Q: The target is the bacterial enzyme 5-carboxymethyl-2-hydroxymuconate delta-isomerase.

Target sequence: MPHFVIDCSENILEHYSEAYILEQIHVLANSSGLFNEKDIKVRMNPFSTYLVANQREDFIHIFSHIMQGRTTEQKAALSRLVVTRLIELLPSFSHITMNVAEFEKATYCNRNTM

Starting nanobody sequence: DVQLVESGGGLVQAGGSLGLSCAASGTINRYSIVGWYRQAPGKQREMVATSLSGGRTYYADSAKGRFTISRDNAKNTVYLQMNSLKPEDTAVYYCNYFEVSGGLIPSSYWGQGTQVTVSS

Computed backbone of the complex, before any changes:
């Protein structure tokens, strides 16, 4: 059920393949111990047109949505884990960010709970 | 803390081969990300090869088909076999160990580097 959506400037692909970036996020999420690996979903949107502070500056942002029930400390540690690794991989990117939002369990539906 | 020591660098002719190794002072966790990176003068450090604890590997386009990363968890060692070397492969090669311990505390370790020089 956790979803990780990668929005970024497309020039990241000059340094890494899409597959590499997707797998890095998957492995980091799995290593966190917060999820069953089979539930992790990762996808990527490289943008060709974008502005950051009204300039064409390189960026990456990870939108994450996870099931409610984790503590604030666990969620903060997840974003720190991912951002820490991305800083090492992308030393020239000054805009590296991630948020952690929650699904409300009572309103979440999937095929298996039908 | 984990200490990493690279070895196996040196001078080699174009078309030649070198094997790099990186010995770790601690146990390599099966969930660890291990990899080889390189930095040529005046350039940013770039990924060469990455090995995940589940056995999946990734290579930079410049390395595909020529380089092979492997790991021996019993010896706490990661290797990079480099074949068909080109002058463009000249760089300092670093190993990296990225670990997530319980409680989501990331740790990243880098070796001191080993010089690889490929003459034409």
């Amino acid at each position: 059920m956790p979803h990780f959506v990668i929005d970024c400037s497309e020039n990241i692909l000059e340094h890494y393949s899409e597959a590499y970036i997707l797998e890095q996020i998957h492995v980091l999420a799995n290593s966190s111990g917060l999820f069953n690996e089979k539930d992790i979903k990762v996808r990527m949107n490289p943008f060709s047109t974008y502005l950051v502070a009204n300039q064409r500056e390189d960026f990456i942002h990870i939108f994450s949505h996870i099931m409610q029930g984790r503590t604030t400390e666990q969620k903060a540690a997840l974003s720190r884990l991912v951002v820490t690794r991305l800083i090492e991989l992308l030393p020239s990117f000054s805009h590296i960010t991630m948020n952690v939002a929650e699904f409300e369990k009572a309103t979440y539906c999937n095929r298996n709970t039908m | 803390d984990v200490q990493l020591v690279e070895s196996g660098g040196g001078l080699v002719q174009a078309g030649g081969s070198l094997g790099l190794s990186c010995a770790a002072s601690g146990t390599i966790n099966r969930y660890s990300i291990v990899g080889w990176y390189r930095q040529a003068p005046g350039k940013q450090r770039e990924m060469v090869a990455t090995s995940l604890s589940g056995g999946r590997t990734y290579y930079a386009d410049s390395a595909k088909g020529r380089f092979t990363i492997s790991r021996d968890n019993a010896k706490n060692t990661v290797y990079l076999q480099m074949n068909s070397l080109k002058p463009e492969d000249t760089a300092v090669y670093y190993c990296n160990y990225f670990e997530v311990s319980g409680g989501l505390i990331p740790s990243s370790y880098w070796g001191q580097g080993t010089q690889v020089t490929v003459s034409s």

A: Every structure here is predicted, and every verdict on binding is computed from those models rather than measured.

Q: What is the expected effect of S32Q+G55D+G102E on binding?

A: Essentially none is expected, so the starting design remains the reference, the best design so far. Numbered sequentially along the nanobody, these positions lie in its binding loops CDR1, CDR2 and CDR3, respectively. None makes steady contact with the target before or after, which probably explains why the polar replacements are tolerated.

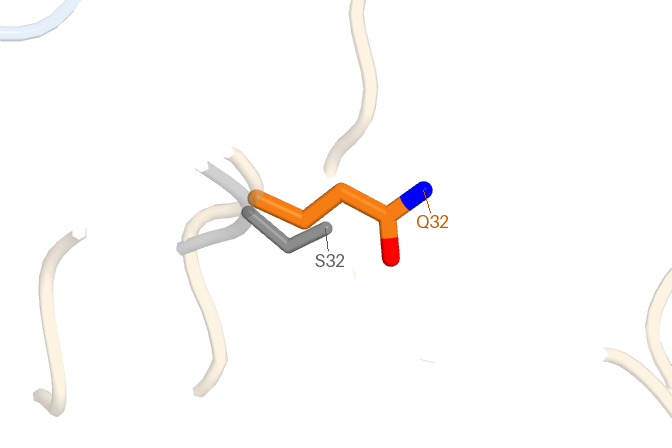
The S32Q edit, with no target residue near enough to draw; close-ups show old side chains in gray, new ones in orange and target residues in blue. Throughout, dashed lines are the polar contacts of just the one model drawn; the text counts only contacts that most of the models share.

Q: Does the nanobody bind the target better with L104W?

A: No, it is predicted to bind worse. In CDR3, Leu104 rests against the target's Ser32 and Ala77. Tryptophan keeps Ala77 but trades Ser32 for Gln74, suggesting that its large ring cannot settle where leucine does.

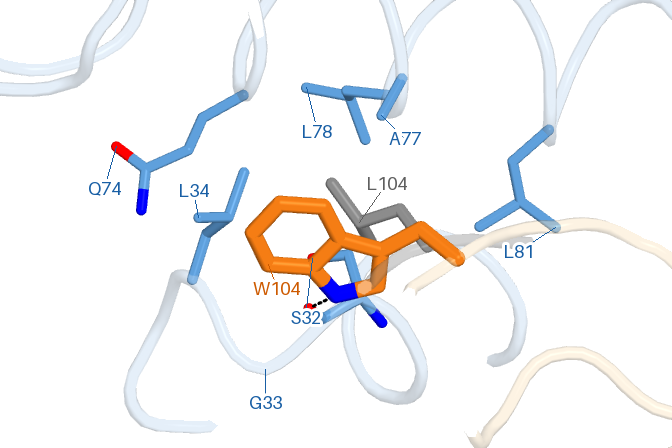
L104W with the target's Ser32, Gln74, Ala77 and Leu81.

Q: Could L52E+F98I+L104W give a tighter hold on the target?

A: No, the predicted hold is far looser, and the model cannot place the nanobody reliably. In the reference, Leu52 of CDR2 touches the target's Glu23 and Val27, while Phe98 of CDR3 lies against its Leu28, Leu81 and Arg85. A negative charge near Glu23 and the loss of that ring could both add to the cost of Trp104, but their shares are unknown.

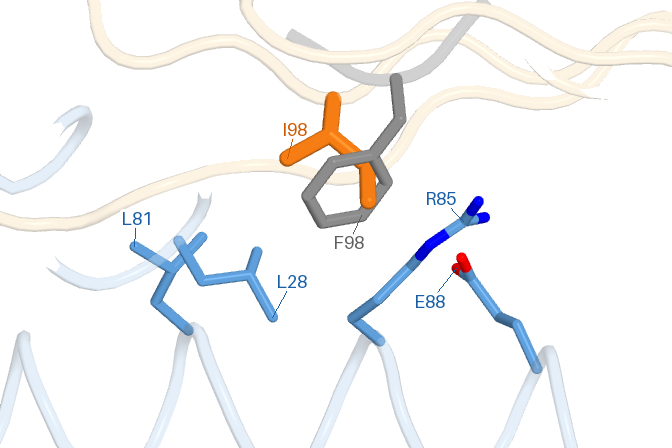
F98I with the target's Leu28, Leu81, Arg85 and Glu88.

Q: Is S32L a stronger binder, a weaker binder or no change?

A: A far stronger binder by prediction, and it becomes the reference. The nanobody's Ser32 has no steady partner, whereas leucine reaches Val27 and Ser31 on a target helix. Next door, the nanobody's Ile33 shifts from Val27 to the target's Arg85. The gain plausibly comes from covering the nonpolar Val27 with a hydrophobic side chain, at a position where glutamine makes no lasting contact.

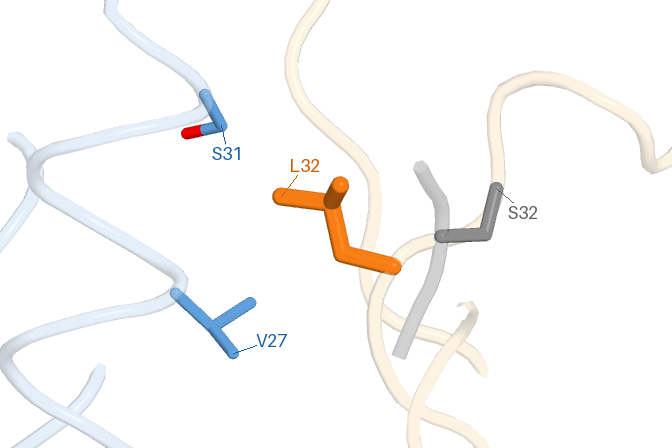
S32L with the target's Val27 and Ser31.

Q: What does S108N do to complex formation?

A: Complex formation is predicted to be disfavoured. Ser108 in CDR3 hydrogen-bonds to the target's Glu88, and asparagine keeps that bond while pressing closer. The nanobody's Arg45 and Trp110 also engage Glu88, but its Tyr37 loses a hydrogen bond to the target's Arg85. The larger side chain may disturb this polar network more than the new bonds repay.

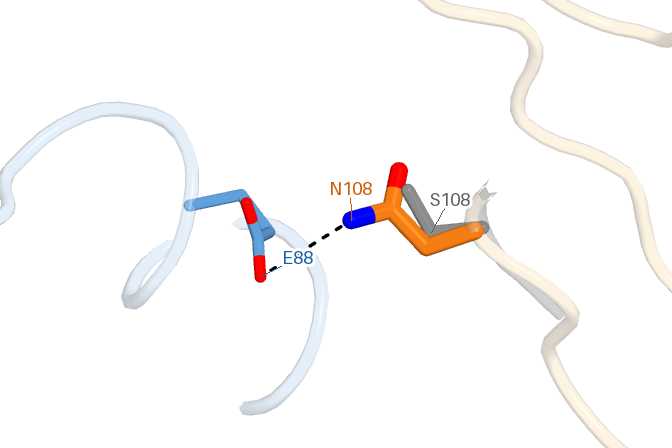
S108N with the target's Glu88.

Q: How is I33D+Y58V+L104F expected to affect binding?

A: It is expected to diminish binding greatly. Asp33 replaces isoleucine's packing on the target's Arg85 with a salt bridge, and hydrogen-bonds to its Gln24. Val58 in CDR2 still touches the target's Ala19, Tyr20 and Glu23 but lacks tyrosine's hydrogen bonds, while Phe104 keeps leucine's partners.

New hydrogen bonds appear elsewhere, yet the nanobody's Tyr37 and Asn96 lose theirs to Arg85, and its Thr50 loses one to Tyr20. No single edit can be blamed, but a new salt bridge evidently does not guarantee a gain.

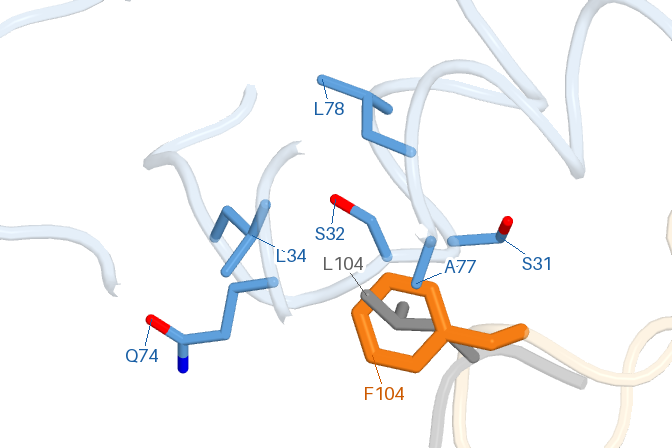
L104F with the target's Ser31, Ser32, Gln74 and Ala77.

Q: Does the nanobody bind better with Y58F?

A: No, predicted binding is about the same, and Tyr58 stays. Phenylalanine preserves the packing against the target's Ala19, Tyr20 and Glu23 but gives up hydrogen bonds to Glu23 and the Ala19 backbone. The nanobody's Leu52 also slips off Glu23. The hydroxyl appears dispensable, perhaps because water can satisfy its partners equally well.

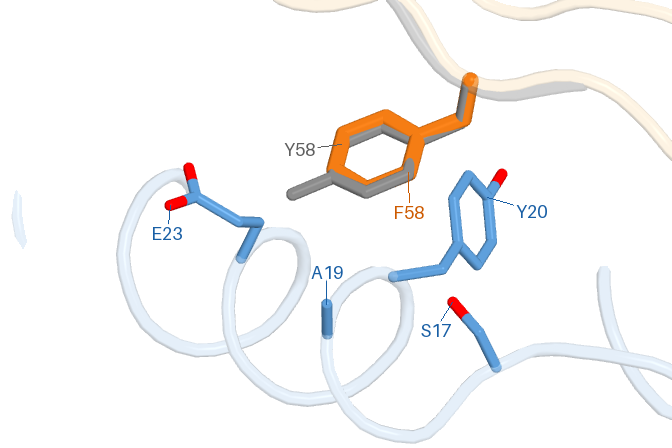
Y58F with the target's Ala19, Tyr20 and Glu23.

Q: Could I33L+R56G+F98G tighten the hold?

A: No, a far looser hold is predicted, with no trustworthy arrangement of the complex. The glycines remove Arg56's salt bridge from CDR2 to the target's Glu23, and Phe98's cover over its Leu28, Leu81 and Arg85. Leu33 also reshapes a side chain that touches Arg85. Stripping two separate contact sites at once is a likely cause.

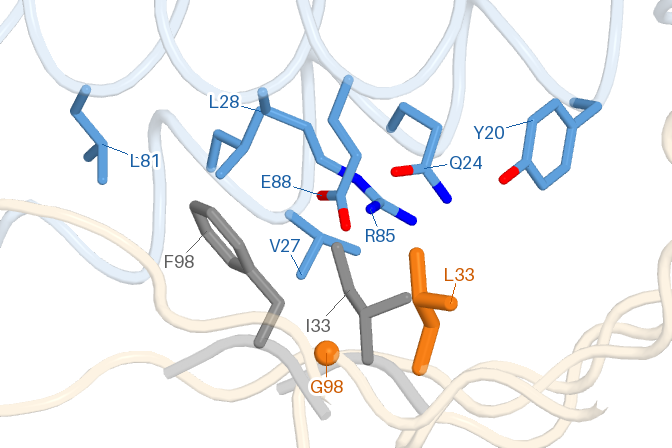
I33L and F98G with the target's Val27, Leu28, Leu81 and Arg85.

Q: Where does L52N+N96W+L104W belong: stronger, weaker or unchanged?

A: Far weaker, as modelled, and its position on the target is uncertain. Asparagine makes position 52 polar where leucine touches the target's Glu23. Tryptophan replaces Asn96, a small CDR3 residue hydrogen-bonded to the target's Arg85, and may crowd that spot. Trp104 is already unfavourable alone, so the other two cannot be judged separately.

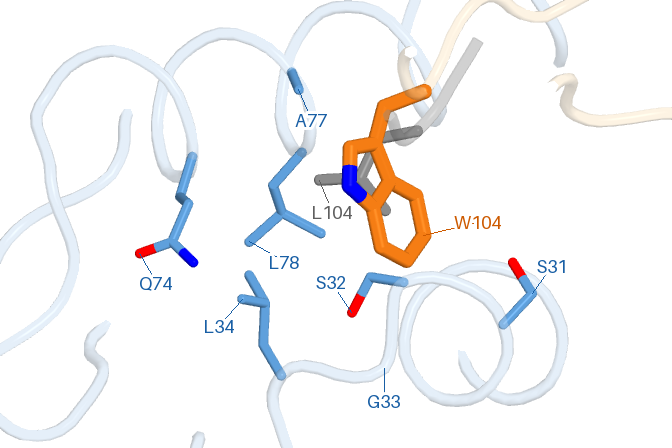
L104W with the target's Ser32, Gln74, Ala77 and Leu78.

Q: What is the prediction for complex formation with T50M?

A: It is predicted to be strongly disfavoured. Thr50 in CDR2 both touches and hydrogen-bonds to the target's Tyr20. Methionine keeps the touch and extends to the target's Gln24, but loses the bond, and the nanobody's Tyr58 lets go of the Ala19 backbone. The site seems to suit a short side chain with a hydroxyl.

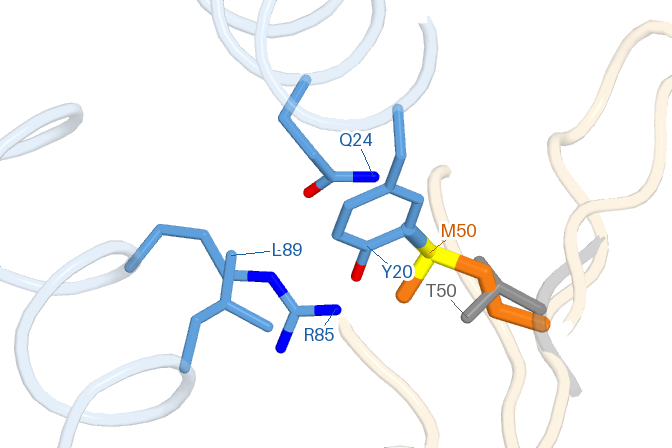
T50M with the target's Tyr20, Gln24, Arg85 and Leu89.

Q: What effect should L32Y+F98L+G103T have on binding?

A: It is expected to diminish binding sharply, leaving no dependable model of the contacts. Tyrosine puts a bulky ring where Leu32 meets the target's Val27 and Ser31, and leucine shrinks Phe98 beside its Leu28, Leu81 and Arg85. Threonine may restrict CDR3 at Gly103, which only grazes the target's Ala77. Which change matters most is unresolved.

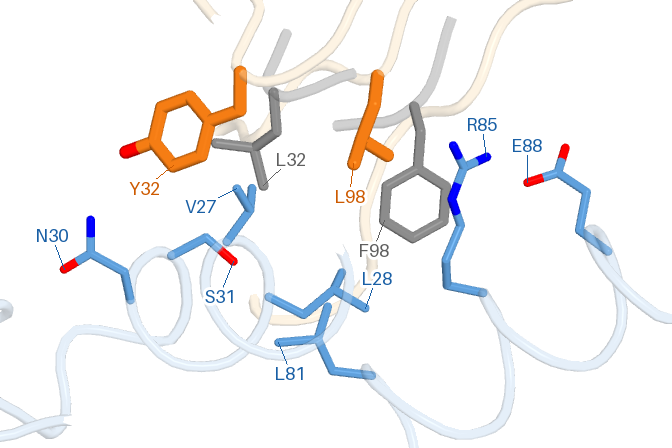
F98L and L32Y with the target's Val27, Leu28, Ser31 and Arg85.

Q: Is binding better with I33R+Y58E+G103A?

A: No, it is predicted to be far worse, and the nanobody finds no convincing placement. Arginine replaces Ile33 beside the target's Arg85, and glutamate replaces Tyr58 beside its Glu23. Both bring like charges together, so repulsion is a reasonable guess, though Ala103 could also stiffen the loop.

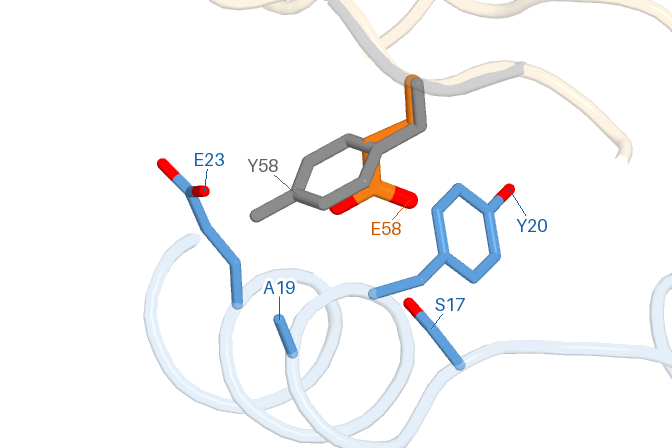
Y58E, laid onto the reference pose, with the target's Ala19, Tyr20 and Glu23.

Q: Could S108Y give a firmer grip?

A: No, the modelled grip is looser. Tyrosine lies against the target's Thr84 and Glu88 but loses serine's hydrogen bond to Glu88. The nanobody's Asn96 picks up a bond to that glutamate, while its Val100 leaves the target's Ser31. The bulk may be nudging CDR3 out of place.

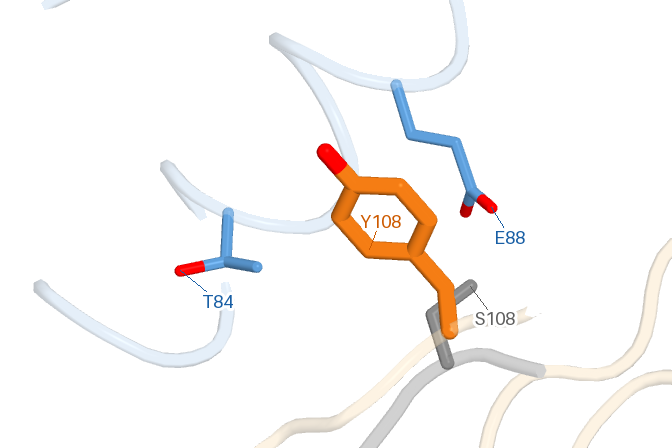
S108Y with the target's Thr84 and Glu88.

Q: Which bin suits S108L: stronger, weaker or no change?

A: Weaker, by prediction. Leucine touches the target's Glu88 but cannot hydrogen-bond to it. The nanobody's Asn96 switches from the target's Arg85 to Glu88, and its Tyr37 also loses Arg85. With asparagine, tyrosine and leucine all falling short, position 108 appears to need serine's small size, since keeping the bond alone is not enough.

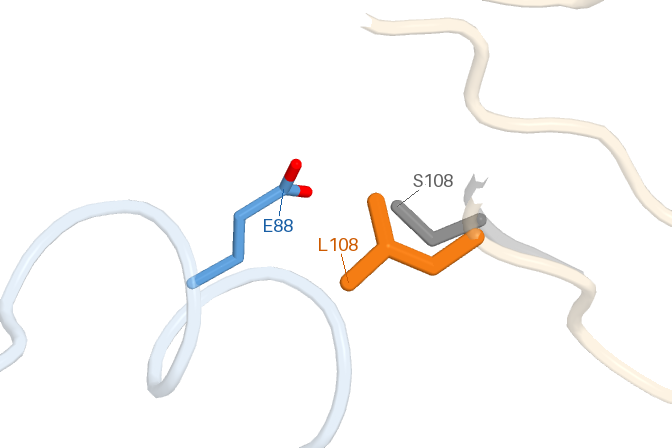
S108L with the target's Glu88.

Q: How does L52F affect complex formation?

A: Complex formation is predicted to be favoured, making this the new reference. Leu52 touches only the target's Glu23, whereas phenylalanine spans Tyr20, Glu23, Gln24 and Val27, about two turns of helix. That broader nonpolar cover probably explains the gain. Elsewhere, the nanobody's Ile33 returns from Arg85 to Val27, its Trp110 bonds to Glu88, and its Tyr37 loses the bond to Arg85.

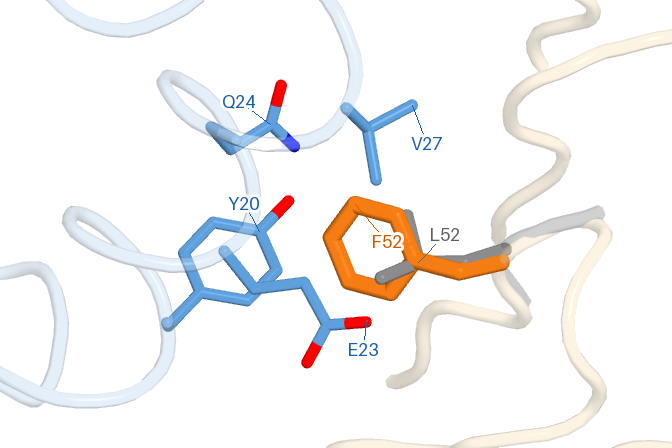
L52F with the target's Tyr20, Glu23, Gln24 and Val27.

Q: What is the expected effect of F98L+E99V+G102E?

A: It is expected to enhance binding, and all three CDR3 edits pass into the reference. The contacts do not explain why. Leu98 only brushes the target's Leu28 and Arg85, where phenylalanine packs firmly, and positions 99 and 102 have no steady partners before or after. The nanobody's Leu32, Tyr58 and Val100 also lose packing on the target's Val27, Glu23 and Ser31, respectively. A change in loop shape is possible, but no one edit can take the credit.

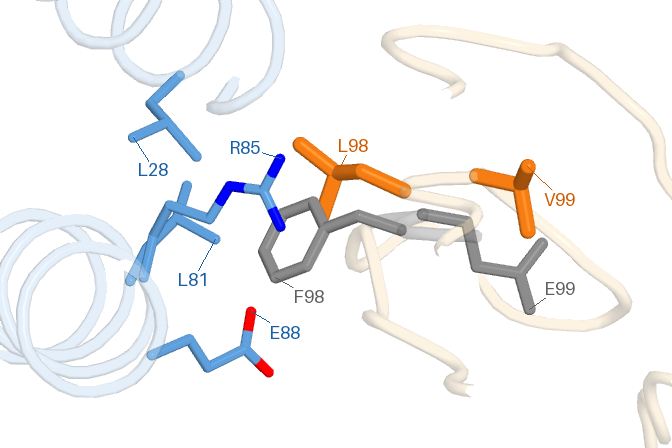
F98L and E99V with the target's Leu28, Leu81, Arg85 and Glu88.

Q: Does the nanobody bind better with L32R+T50A+R56N?

A: No, worse binding is predicted. Arg32 lies against the target's Val27, which Leu32 now touches only lightly. Ala50 stays against the target's Tyr20 without the hydrogen bond, and Asn56 swaps the salt bridge to its Glu23 for a neutral hydrogen bond. Those two polar losses may account for the decline, though neither is isolated.

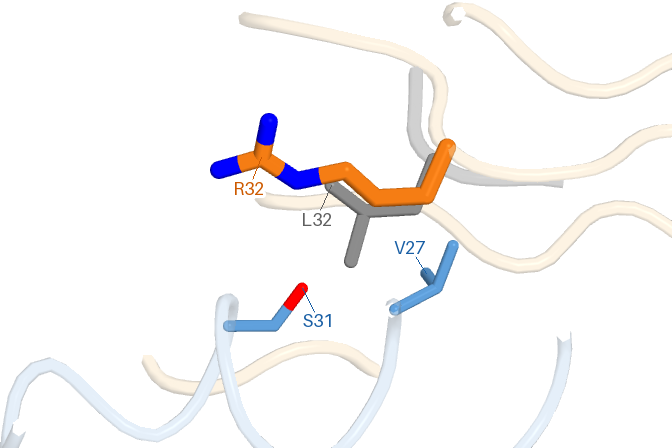
L32R with the target's Val27 and Ser31.

Q: Could L32F+T50I+L98I strengthen the hold?

A: No, the predicted hold is far looser, with no reliable binding geometry. Isoleucine at 50 removes the hydroxyl that bonds to the target's Tyr20 and adds bulk, as methionine does, making it a natural suspect. Phe32 near the target's Val27 and Ser31, or Ile98 near its Leu28 and Arg85, may also alter lightly packed spots.

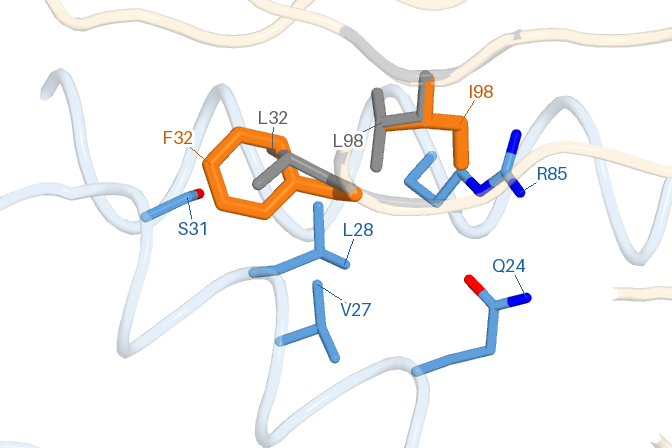
L32F and L98I, laid onto the reference pose, with the target's Val27, Leu28, Ser31 and Arg85.

Q: Is F52Y stronger, weaker or no change?

A: Far weaker, according to the prediction. Tyrosine retains the packing on the target's Tyr20, Glu23, Gln24 and Val27, and adds hydrogen bonds to Gln24 and the Tyr20 backbone. However, the nanobody's Thr50 loses its bond to Tyr20. Fitting the extra hydroxyl may be costly and may shift the neighbouring residues, so more hydrogen bonds need not mean a better interface.

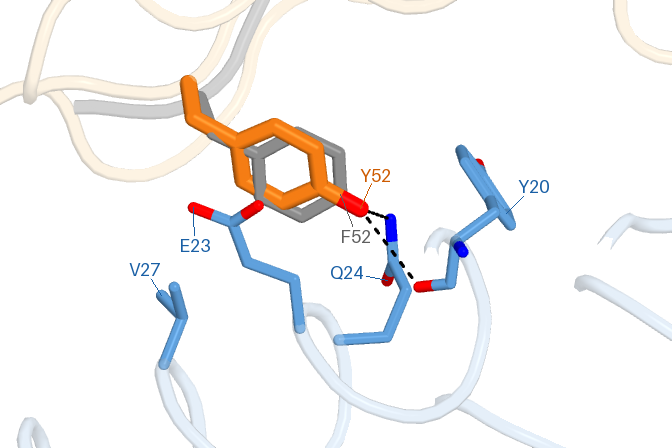
F52Y with the target's Tyr20, Glu23, Gln24 and Val27.

Q: Which design is best overall?

A: The one carrying S32L+L52F+F98L+E99V+G102E. It is predicted to bind far better than the starting nanobody, with a confidently modelled interface.

Final sequence: DVQLVESGGGLVQAGGSLGLSCAASGTINRYLIVGWYRQAPGKQREMVATSFSGGRTYYADSAKGRFTISRDNAKNTVYLQMNSLKPEDTAVYYCNYLVVSEGLIPSSYWGQGTQVTVSS

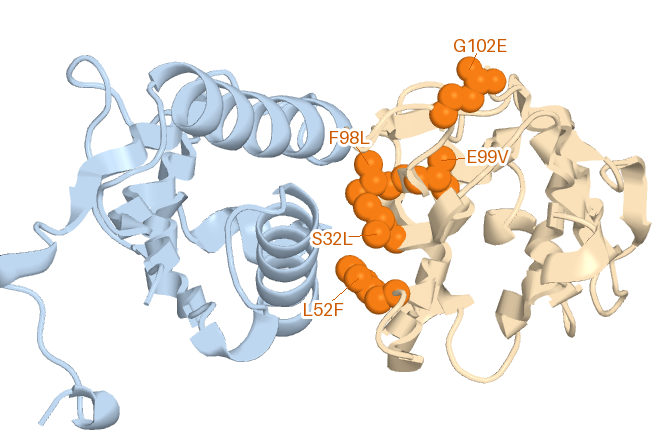
The whole final complex, with the target pale blue, the nanobody pale orange and side chains that differ from the start as orange spheres.

Q: What does this target want from a binder?

A: The predictions favour hydrophobic cover along the target helix from Ala19 to Ser31. Phe52 spans it, Ile33 meets Val27, and the framework's Met47 lies against Tyr16 and Tyr20. Leucine at 32 gives the largest single-edit gain, although its contacts end up light. At 58, either tyrosine or phenylalanine serves.

They also favour well-placed polar partners: the nanobody's Thr50 and Tyr37 for the target's Tyr20, Arg56 for Glu23, Asn96 for Arg85, and Ser108 and Trp110 for Glu88. Single edits support keeping the small hydroxyl-bearing residues at 50 and 108, while the case for the others rests on contacts and combined edits. Leu98, Val99 and Glu102 are favoured only as a set.

The predictions argue against extra bulk at 50 or 108, tryptophan at 104 and a hydroxyl on the ring at 52. Less certainly, they discourage charge at 33 and acidic residues facing the target's Glu23.